# Fitting a minibinder to the loops of a dihydroorotate dehydrogenase subunit

A site built largely from loops poses an awkward chemical problem. Exposed backbone and charged side chains lie among greasy patches, and a binder has to make up for the water it strips from each polar group. The site here, on the electron transfer subunit of dihydroorotate dehydrogenase B (NAD+) from Bacillota, was of that kind.

The target sequence: MNKYIDSEILLNEEISDGIFKLVLKGKFEGNPGQFYMLRAWDESPLLPRPLSICDLDEESITFLYAVVGRGTSIISSMRVGESIKILGPLGNGFELHPEAKCAIVAGGIGIAPMKYLSRKLKNIDLYVGYRDTSYMEDEILNKNSTIISTEDGSIGLKGYITEYVKNEYDYIYACGPNPMMNSLKKRNLNAIEFYSLEAHMACGIGACLGCTVHTTSGLKRVCKDGPVFEKNEVIFDA

The starting binder, a helical design of 69 residues: MTYEEKLEKLRKRVNKYLEEEGLKWSKRSEEVVDYLVDNEGAIYDDIGPVVTPEEIKAAFDAAKKAEEK

Structure prediction before any mutation:
Amino acid sequence: MNKYIDSEILLNEEISDGIFKLVLKGKFEGNPGQFYMLRAWDESPLLPRPLSICDLDEESITFLYAVVGRGTSIISSMRVGESIKILGPLGNGFELHPEAKCAIVAGGIGIAPMKYLSRKLKNIDLYVGYRDTSYMEDEILNKNSTIISTEDGSIGLKGYITEYVKNEYDYIYACGPNPMMNSLKKRNLNAIEFYSLEAHMACGIGACLGCTVHTTSGLKRVCKDGPVFEKNEVIFDA
Amino acid sequence: MTYEEKLEKLRKRVNKYLEEEGLKWSKRSEEVVDYLVDNEGAIYDDIGPVVTPEEIKAAFDAAKKAEEK
């Protein structure tokens, strides 16, 4: 799909302080770890916003997003029945290993792509870290063996979730803040690990000057070569 | 780190990019900062060190292309 289409809003609700769930009507394409560009305006803000696919079925696509700046604030103000422009699917998704012993490691809003991913894997352990408030508990966490941490210990375990990840998995799928993913990488676990660099989805599709990230094989375009990269490709402290 | 502190750190990084490129702060710079905040800030308090000059350049290039339409 190479152009924006108008998509009807079925749901756009705050599910936790500043965290919204957006559901759009229609049949869309996408694999876990891919994203769409969203635009609720004509001129300003100038740029669309990338959101990872949270869930996808025959009738709808779901996004989870945090309201931070002007663009996400405008999206959050839109009502059921209004239309939003979307473009996708974009990027390369997670490499799936449904028969392997896997872990999902998510920090904050990095949980968003993990719901769809978890539906494609058979047996997973889920590790989720939040600052001080958990969300999406009913939609993903009840399905799988789940460990939750918060930095202050108010919910679940205290501290960074990466300290609790066991060294027993064939594959680990991670998405969250770069410090969390860097911490996981420094654990030097035996698993093959895939990281989604969600924070680096800065440009849309079709731009000849795509967004780039540093990897061990040089600069790569996020929309073409990522957002998902293997652990040994990723450079967090460049 | 507060939202305002994150925003100020990001603005400083964008300004540094502009200075090194011999460019002036503009309305486009405000759009780029706003875009980058939405990509990073919601998950974590600290967005400053993770935004690279290459990402800033890409956002400016995308903004320039969007304005030309």

All structures and binding outcomes here came from computational prediction, and none was measured. Each variant was built on the best design so far, the incumbent, and compared with it.

## The second helix and its neighbours

Judged against the starting design, the Ile43→Tyr variant's predicted hold on the target was far firmer. At this position, near the end of the binder's second helix, isoleucine had rested on the target's Pro177. Tyrosine kept that contact, extended to Ile109, Gly110, Gly176, Glu198 and Ala199, and hydrogen-bonded to Glu198. Glycines leave room for a flat ring to lie against the backbone, which probably suited tyrosine. This became the incumbent.

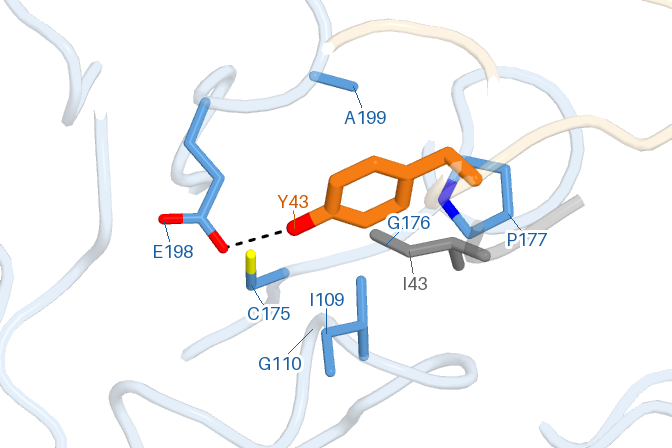
Ile43→Tyr, with the old side chain in gray, the new one in orange and target residues, including Ile109, Pro177 and Glu198, in blue. In every panel, a dashed line is a polar contact in that particular model; the discussion ignores those that don't recur across predictions.

With Glu31→Gln + Val37→Ala + Asn39→Phe + Ala62→Ile in place, the modelled binder appeared to underperform the incumbent. Gln31 lacked glutamate's salt bridge to the target's Arg70, and Phe39 traded a hydrogen bond to the target's Met201 backbone for packing against Met201 and Ala202. Ile62 met the target's Leu47, while Ala37 stayed peripheral. The pose shifted, perhaps to accommodate the added bulk, though no single change could be blamed. The set was dropped.

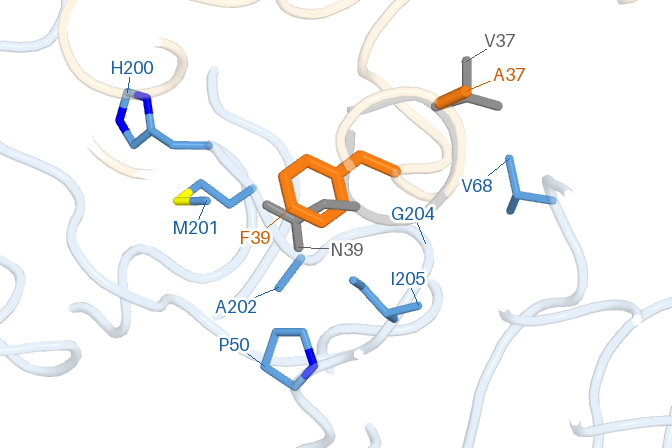
Asn39→Phe and Val37→Ala, with target residues including Pro50, Val68, Met201 and Ala202.

Glu31→Ala + Val37→Ile + Glu40→Lys + Ala42→Pro rendered the binder more potent than the incumbent, by prediction. Lys40 hydrogen-bonded to the target's His200 and Ala199 backbone, which glutamate had only brushed. Pro42 settled against the target's Ala66, Val68 and Ile109, a nonpolar patch that alanine had hardly reached. Ala31 gave up its predecessor's polar contacts but still touched the target's Leu46, and Ile37 remained marginal. The gains plausibly outweighed the losses, and all four changes were carried forward, sharing the credit.

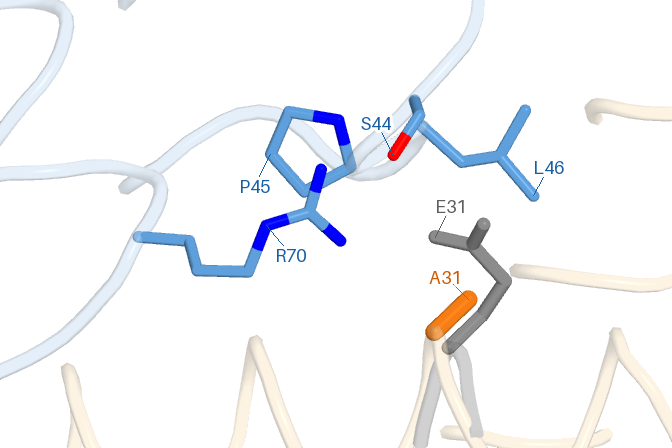
Glu31→Ala, with the target's Ser44, Pro45, Leu46 and Arg70.

With Ala31→Asp, the binder was predicted to hold the target about as firmly as before. Aspartate leaned on the target's Leu46 just as alanine had, without recovering the longer glutamate's salt bridge. Ala31 stayed.

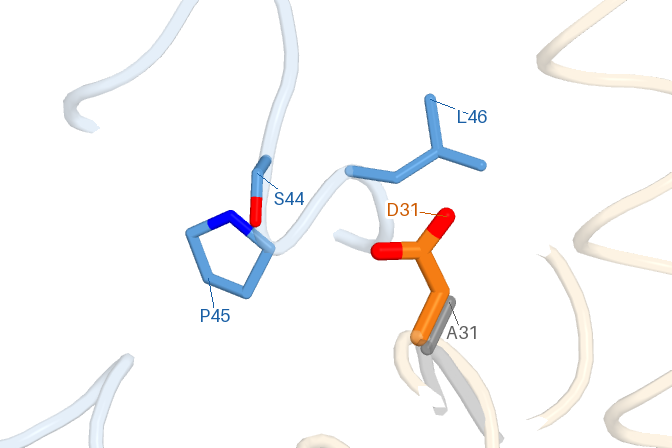
Ala31→Asp, with the target's Ser44, Pro45 and Leu46.

## Around the target's Pro177

Once Tyr43→Ser + Glu55→Thr + Ala63→Val + Ala66→Glu was introduced, the computed interaction weakened sharply. Ser43 merely grazed the target's Gly108, and Thr55 lost the hydrogen bond to the target's His200. On the binder's third helix, Val63 and Glu66 both lay against the target's Leu46 and Leu47, and Glu66 formed a salt bridge with the target's Arg39. Losing the ring was a likely cause, though not an isolated one. The incumbent stood.

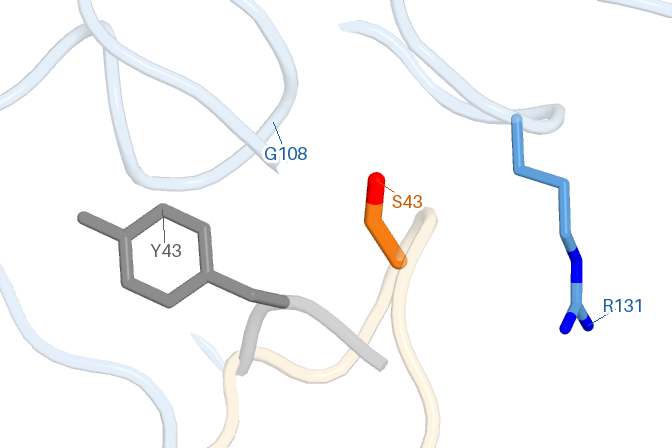
Tyr43→Ser, with the old binder laid onto the new pose, beside the target's Gly108 and Arg131.

Against the incumbent, the Tyr43→Ile variant's predicted grip was far looser. Isoleucine touched the target's Ile109 and Pro177 but lost the glycines, Ala199 and the bond to Glu198. This reversal tested the position alone and suggested that greasiness without reach was not enough. It was rejected.

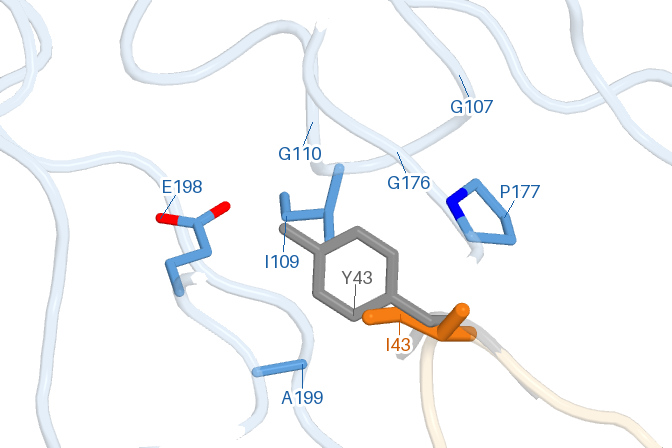
Tyr43→Ile, with target residues including Ile109, Gly176, Pro177 and Glu198.

With Tyr43→Gln in place, the binder appeared in the model to fall far short of the incumbent. Glutamine can donate hydrogen bonds, yet it made none to the target's Glu198 and packed only against Pro177. Tyrosine's advantage seemed to lie in pairing a broad, rigid face with a well-placed hydroxyl, and Tyr43 stayed.

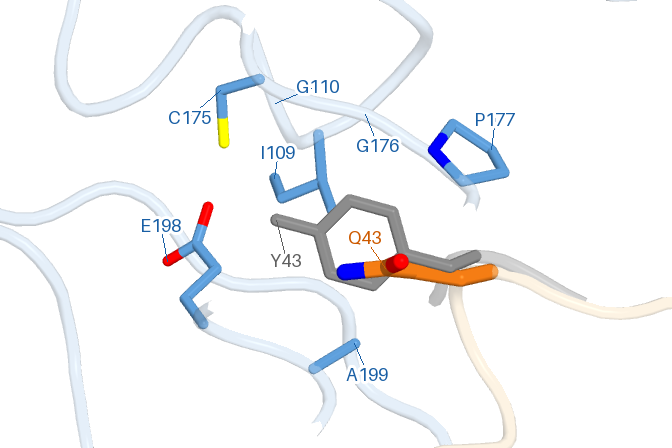
Tyr43→Gln, with target residues including Gly110, Pro177 and Glu198.

Asp45→Tyr left the binder far less potent in the prediction. Aspartate, in the loop after the binder's second helix, had scarcely touched the target's Arg131, whereas tyrosine packed against it. The contacts did not explain the decline, though losing a negative charge near arginine or disturbing the loop might have. Asp45 was retained.

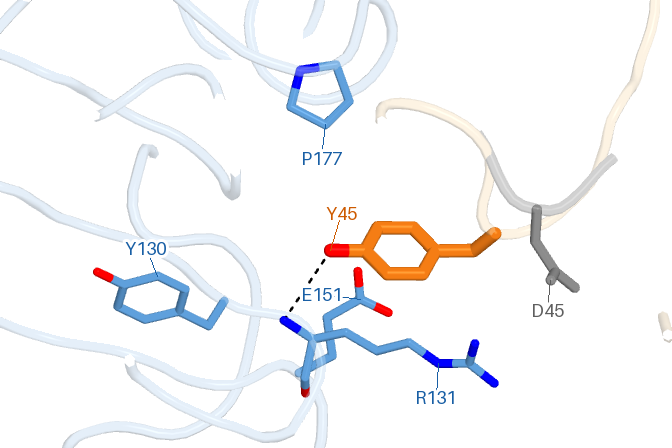
Asp45→Tyr, with the target's Tyr130, Arg131, Glu151 and Pro177.

## The target's Arg49 and the turn from Gly69 to Thr72

With Asp34→Glu + Asp38→Asn + Glu55→Gly + Ala66→Glu, the binder was predicted to hold the target far less firmly. No reliable pose emerged, so only the old contacts could be read. Asp34 had paired with the target's Arg70, and Glu55 with His200. Asp38 had formed a salt bridge to the target's Arg49 and accepted hydrogen bonds from the backbone of Gly69, Gly71 and Thr72, plus the Thr72 side chain. Backbone NH groups at the start of a helix make a natural cradle for an anion, so neutral asparagine was a plausible culprit among the four. None was kept.

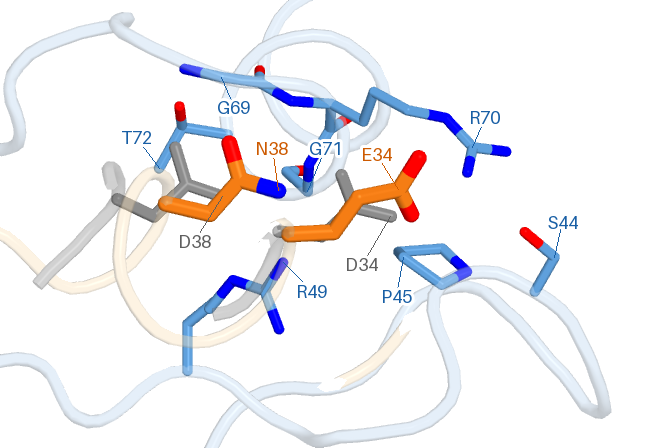
Asp38→Asn and Asp34→Glu, with the variant laid onto the earlier pose, beside target residues including Arg49, Arg70 and Thr72.

Once Ile37→Met + Asp38→Glu + Glu55→Gln + Ala59→Met was introduced, the modelled interaction became much weaker. Glu38 preserved the salt bridge to the target's Arg49 and the bonds to the turn. However, Gln55 lost the bond to the target's His200, Met59 pressed against its Ala202 and Gly210, and Met37 found no steady partner. The binder's Asp34, Lys40 and Pro42 also lost contacts. The longer acid or the bulkier Met59 may have nudged the binder out of register, and the set was discarded.

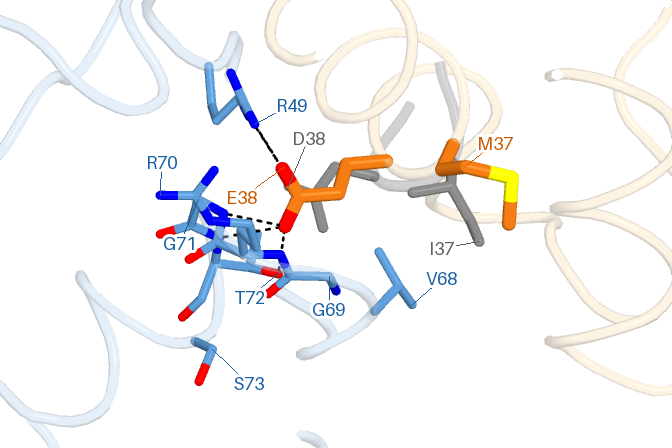
Asp38→Glu and Ile37→Met, with target residues including Arg49, Gly69, Arg70 and Thr72.

Measured against the incumbent in the model, the hold of Asp38→Lys + Ala62→Leu + Lys65→Glu + Glu67→Gln was far looser. The pose was too uncertain to interpret. The three third-helix residues had made only glancing contact, while lysine replaced the acid facing the target's Arg49 and backbone NH groups. Charge repulsion was therefore a reasonable, unproven explanation. The incumbent remained.

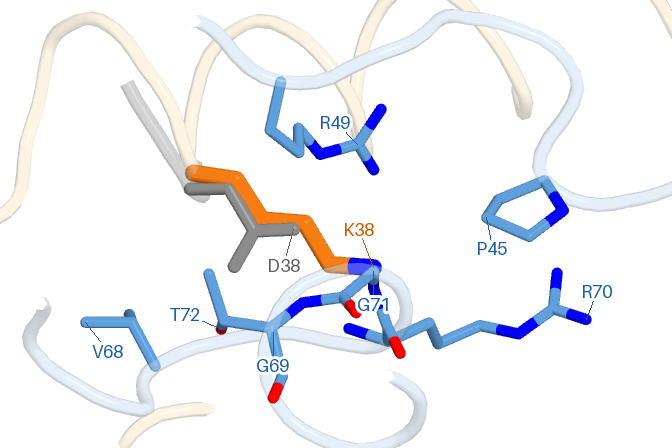
Asp38→Lys, with the variant laid onto the earlier pose, beside target residues including Arg49, Gly71 and Thr72.

## Near the target's Pro50 and along the rim

With Asn39→Asp in place, the binder appeared to match the incumbent's predicted binding. Asparagine had hydrogen-bonded to the backbone of the target's Glu198, and aspartate bonded to that of Met201 instead. One polar contact replaced another, and the change was not adopted.

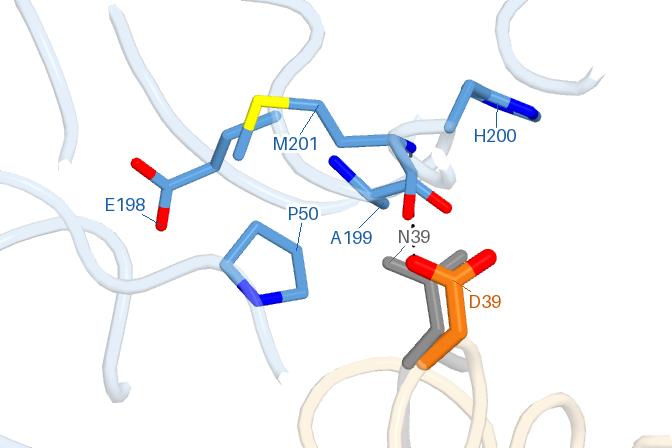
Asn39→Asp, with target residues including Pro50, Glu198 and Met201.

Glu54→Leu left the binder's computed potency about equal to the incumbent's. Glutamate, on the binder's third helix, had skimmed the target's Thr212 and His214, while leucine reached its Leu219. That nonpolar contact was perhaps too exposed to matter, and Glu54 stayed.

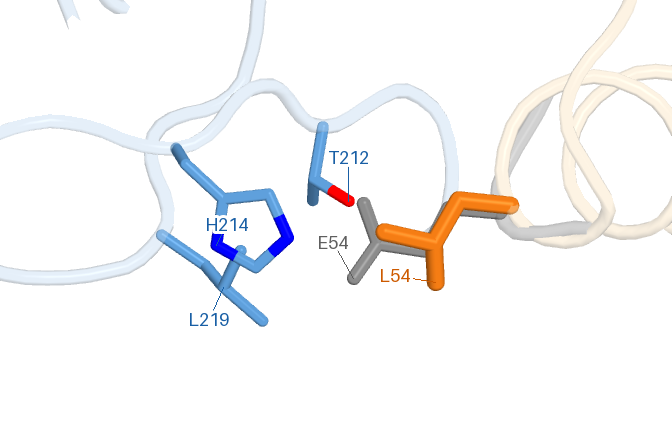
Glu54→Leu, with the target's Thr212, His214 and Leu219.

With Asn39→Val, the binder was predicted to hold the target more firmly. Valine gave up the hydrogen bond to the target's Glu198 backbone and packed against its Pro50. A compact nonpolar group probably suited the proline ring and cost less to strip of water than asparagine or aspartate. The larger phenylalanine, tried earlier alongside other changes, had lain against Met201 and Ala202 instead. The valine variant became the incumbent.

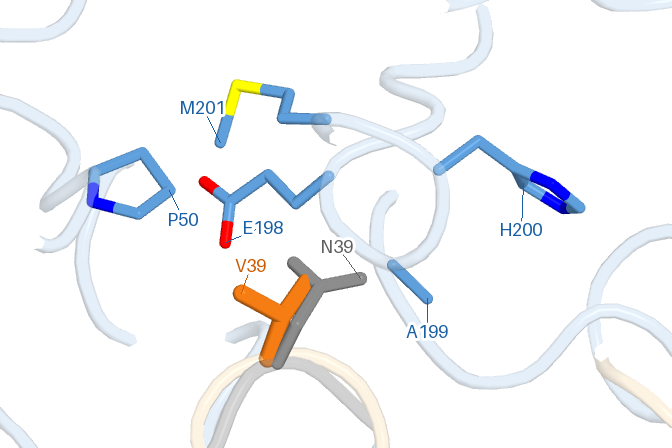
Asn39→Val, with target residues including Pro50, Glu198 and Met201.

Once Trp25→Pro was introduced, the predicted interaction persisted essentially unaltered. Neither side chain, in the loop before the binder's second helix, made lasting contact with the target. Trp25 was kept.

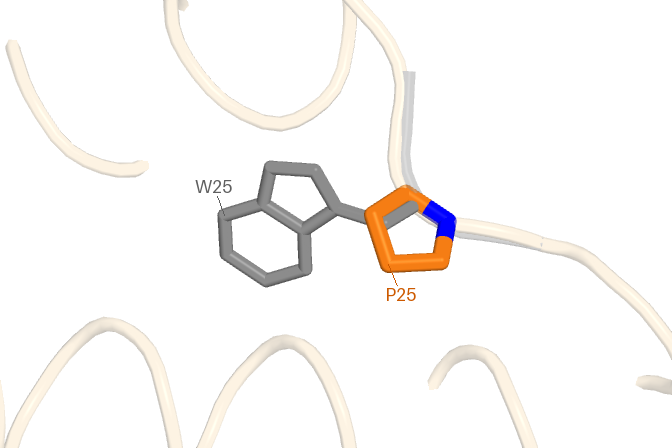
Trp25→Pro, with no target residue close enough to be drawn.

Compared with the incumbent, the Asp45→Glu variant's modelled hold was neither firmer nor looser. Glutamate formed a salt bridge with the target's Arg131, where aspartate had no stable contact, but water may have competed for such a peripheral ion pair. Both acids fared alike where tyrosine had fared poorly, consistent with a preference for charge or against an aromatic ring. Asp45 stayed.

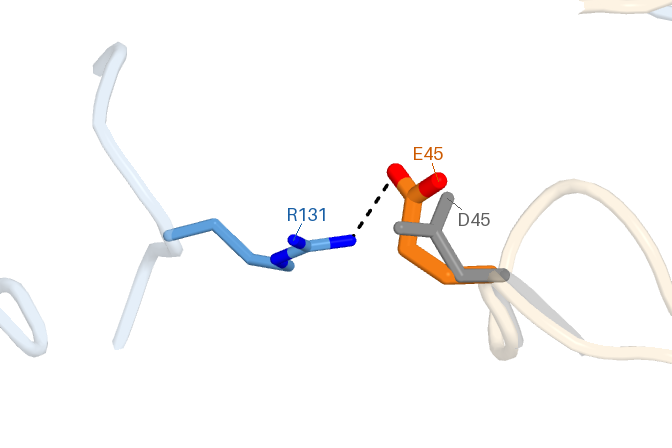
Asp45→Glu, with the target's Arg131.

## What this target wants

The best design overall carried Glu31→Ala + Val37→Ile + Asn39→Val + Glu40→Lys + Ala42→Pro + Ile43→Tyr. Its interface was modelled with confidence, and its predicted binding was far stronger than the starting design's.

Its sequence: MTYEEKLEKLRKRVNKYLEEEGLKWSKRSEAVVDYLIDVKGPYYDDIGPVVTPEEIKAAFDAAKKAEEK

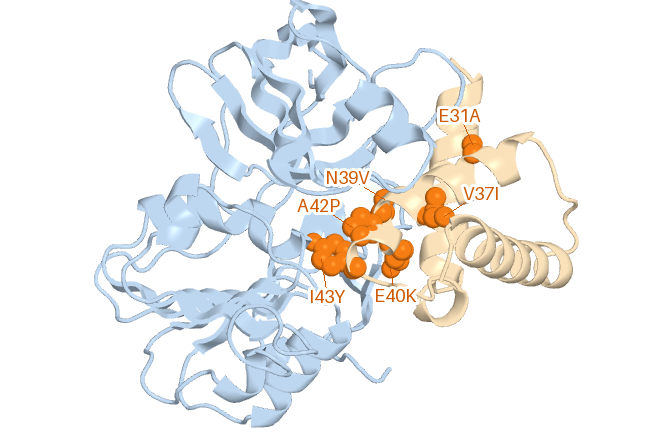
The whole final complex, with the target in pale blue, the binder in pale orange and side chains that differ from the start as orange spheres.

The predictions most clearly favored tyrosine at binder position 43, spanning the target's Ile109 and Pro177 and bonding to Glu198, and a compact nonpolar residue at 39 against the target's Pro50. They also supported a short acid at 38, facing the target's Arg49 and the turn from Gly69 to Thr72, although that position was only varied in combination. The same caution applied to the binder's Lys40 and Glu55 beside the target's His200, Asp34 by Arg70, and Pro42 on the nonpolar patch. The binder's Tyr35, lying between the target's Leu47, Pro50 and Ala202, looked central but was never varied.

The models argued against smaller or more flexible residues at binder position 43, tyrosine at 45 and, less certainly, any departure from aspartate at 38 or extra bulk on the third helix's contact face. An added salt bridge or greasy contact at the rim brought no predicted gain, so the favored route was a close match of shape and chemistry along the second helix.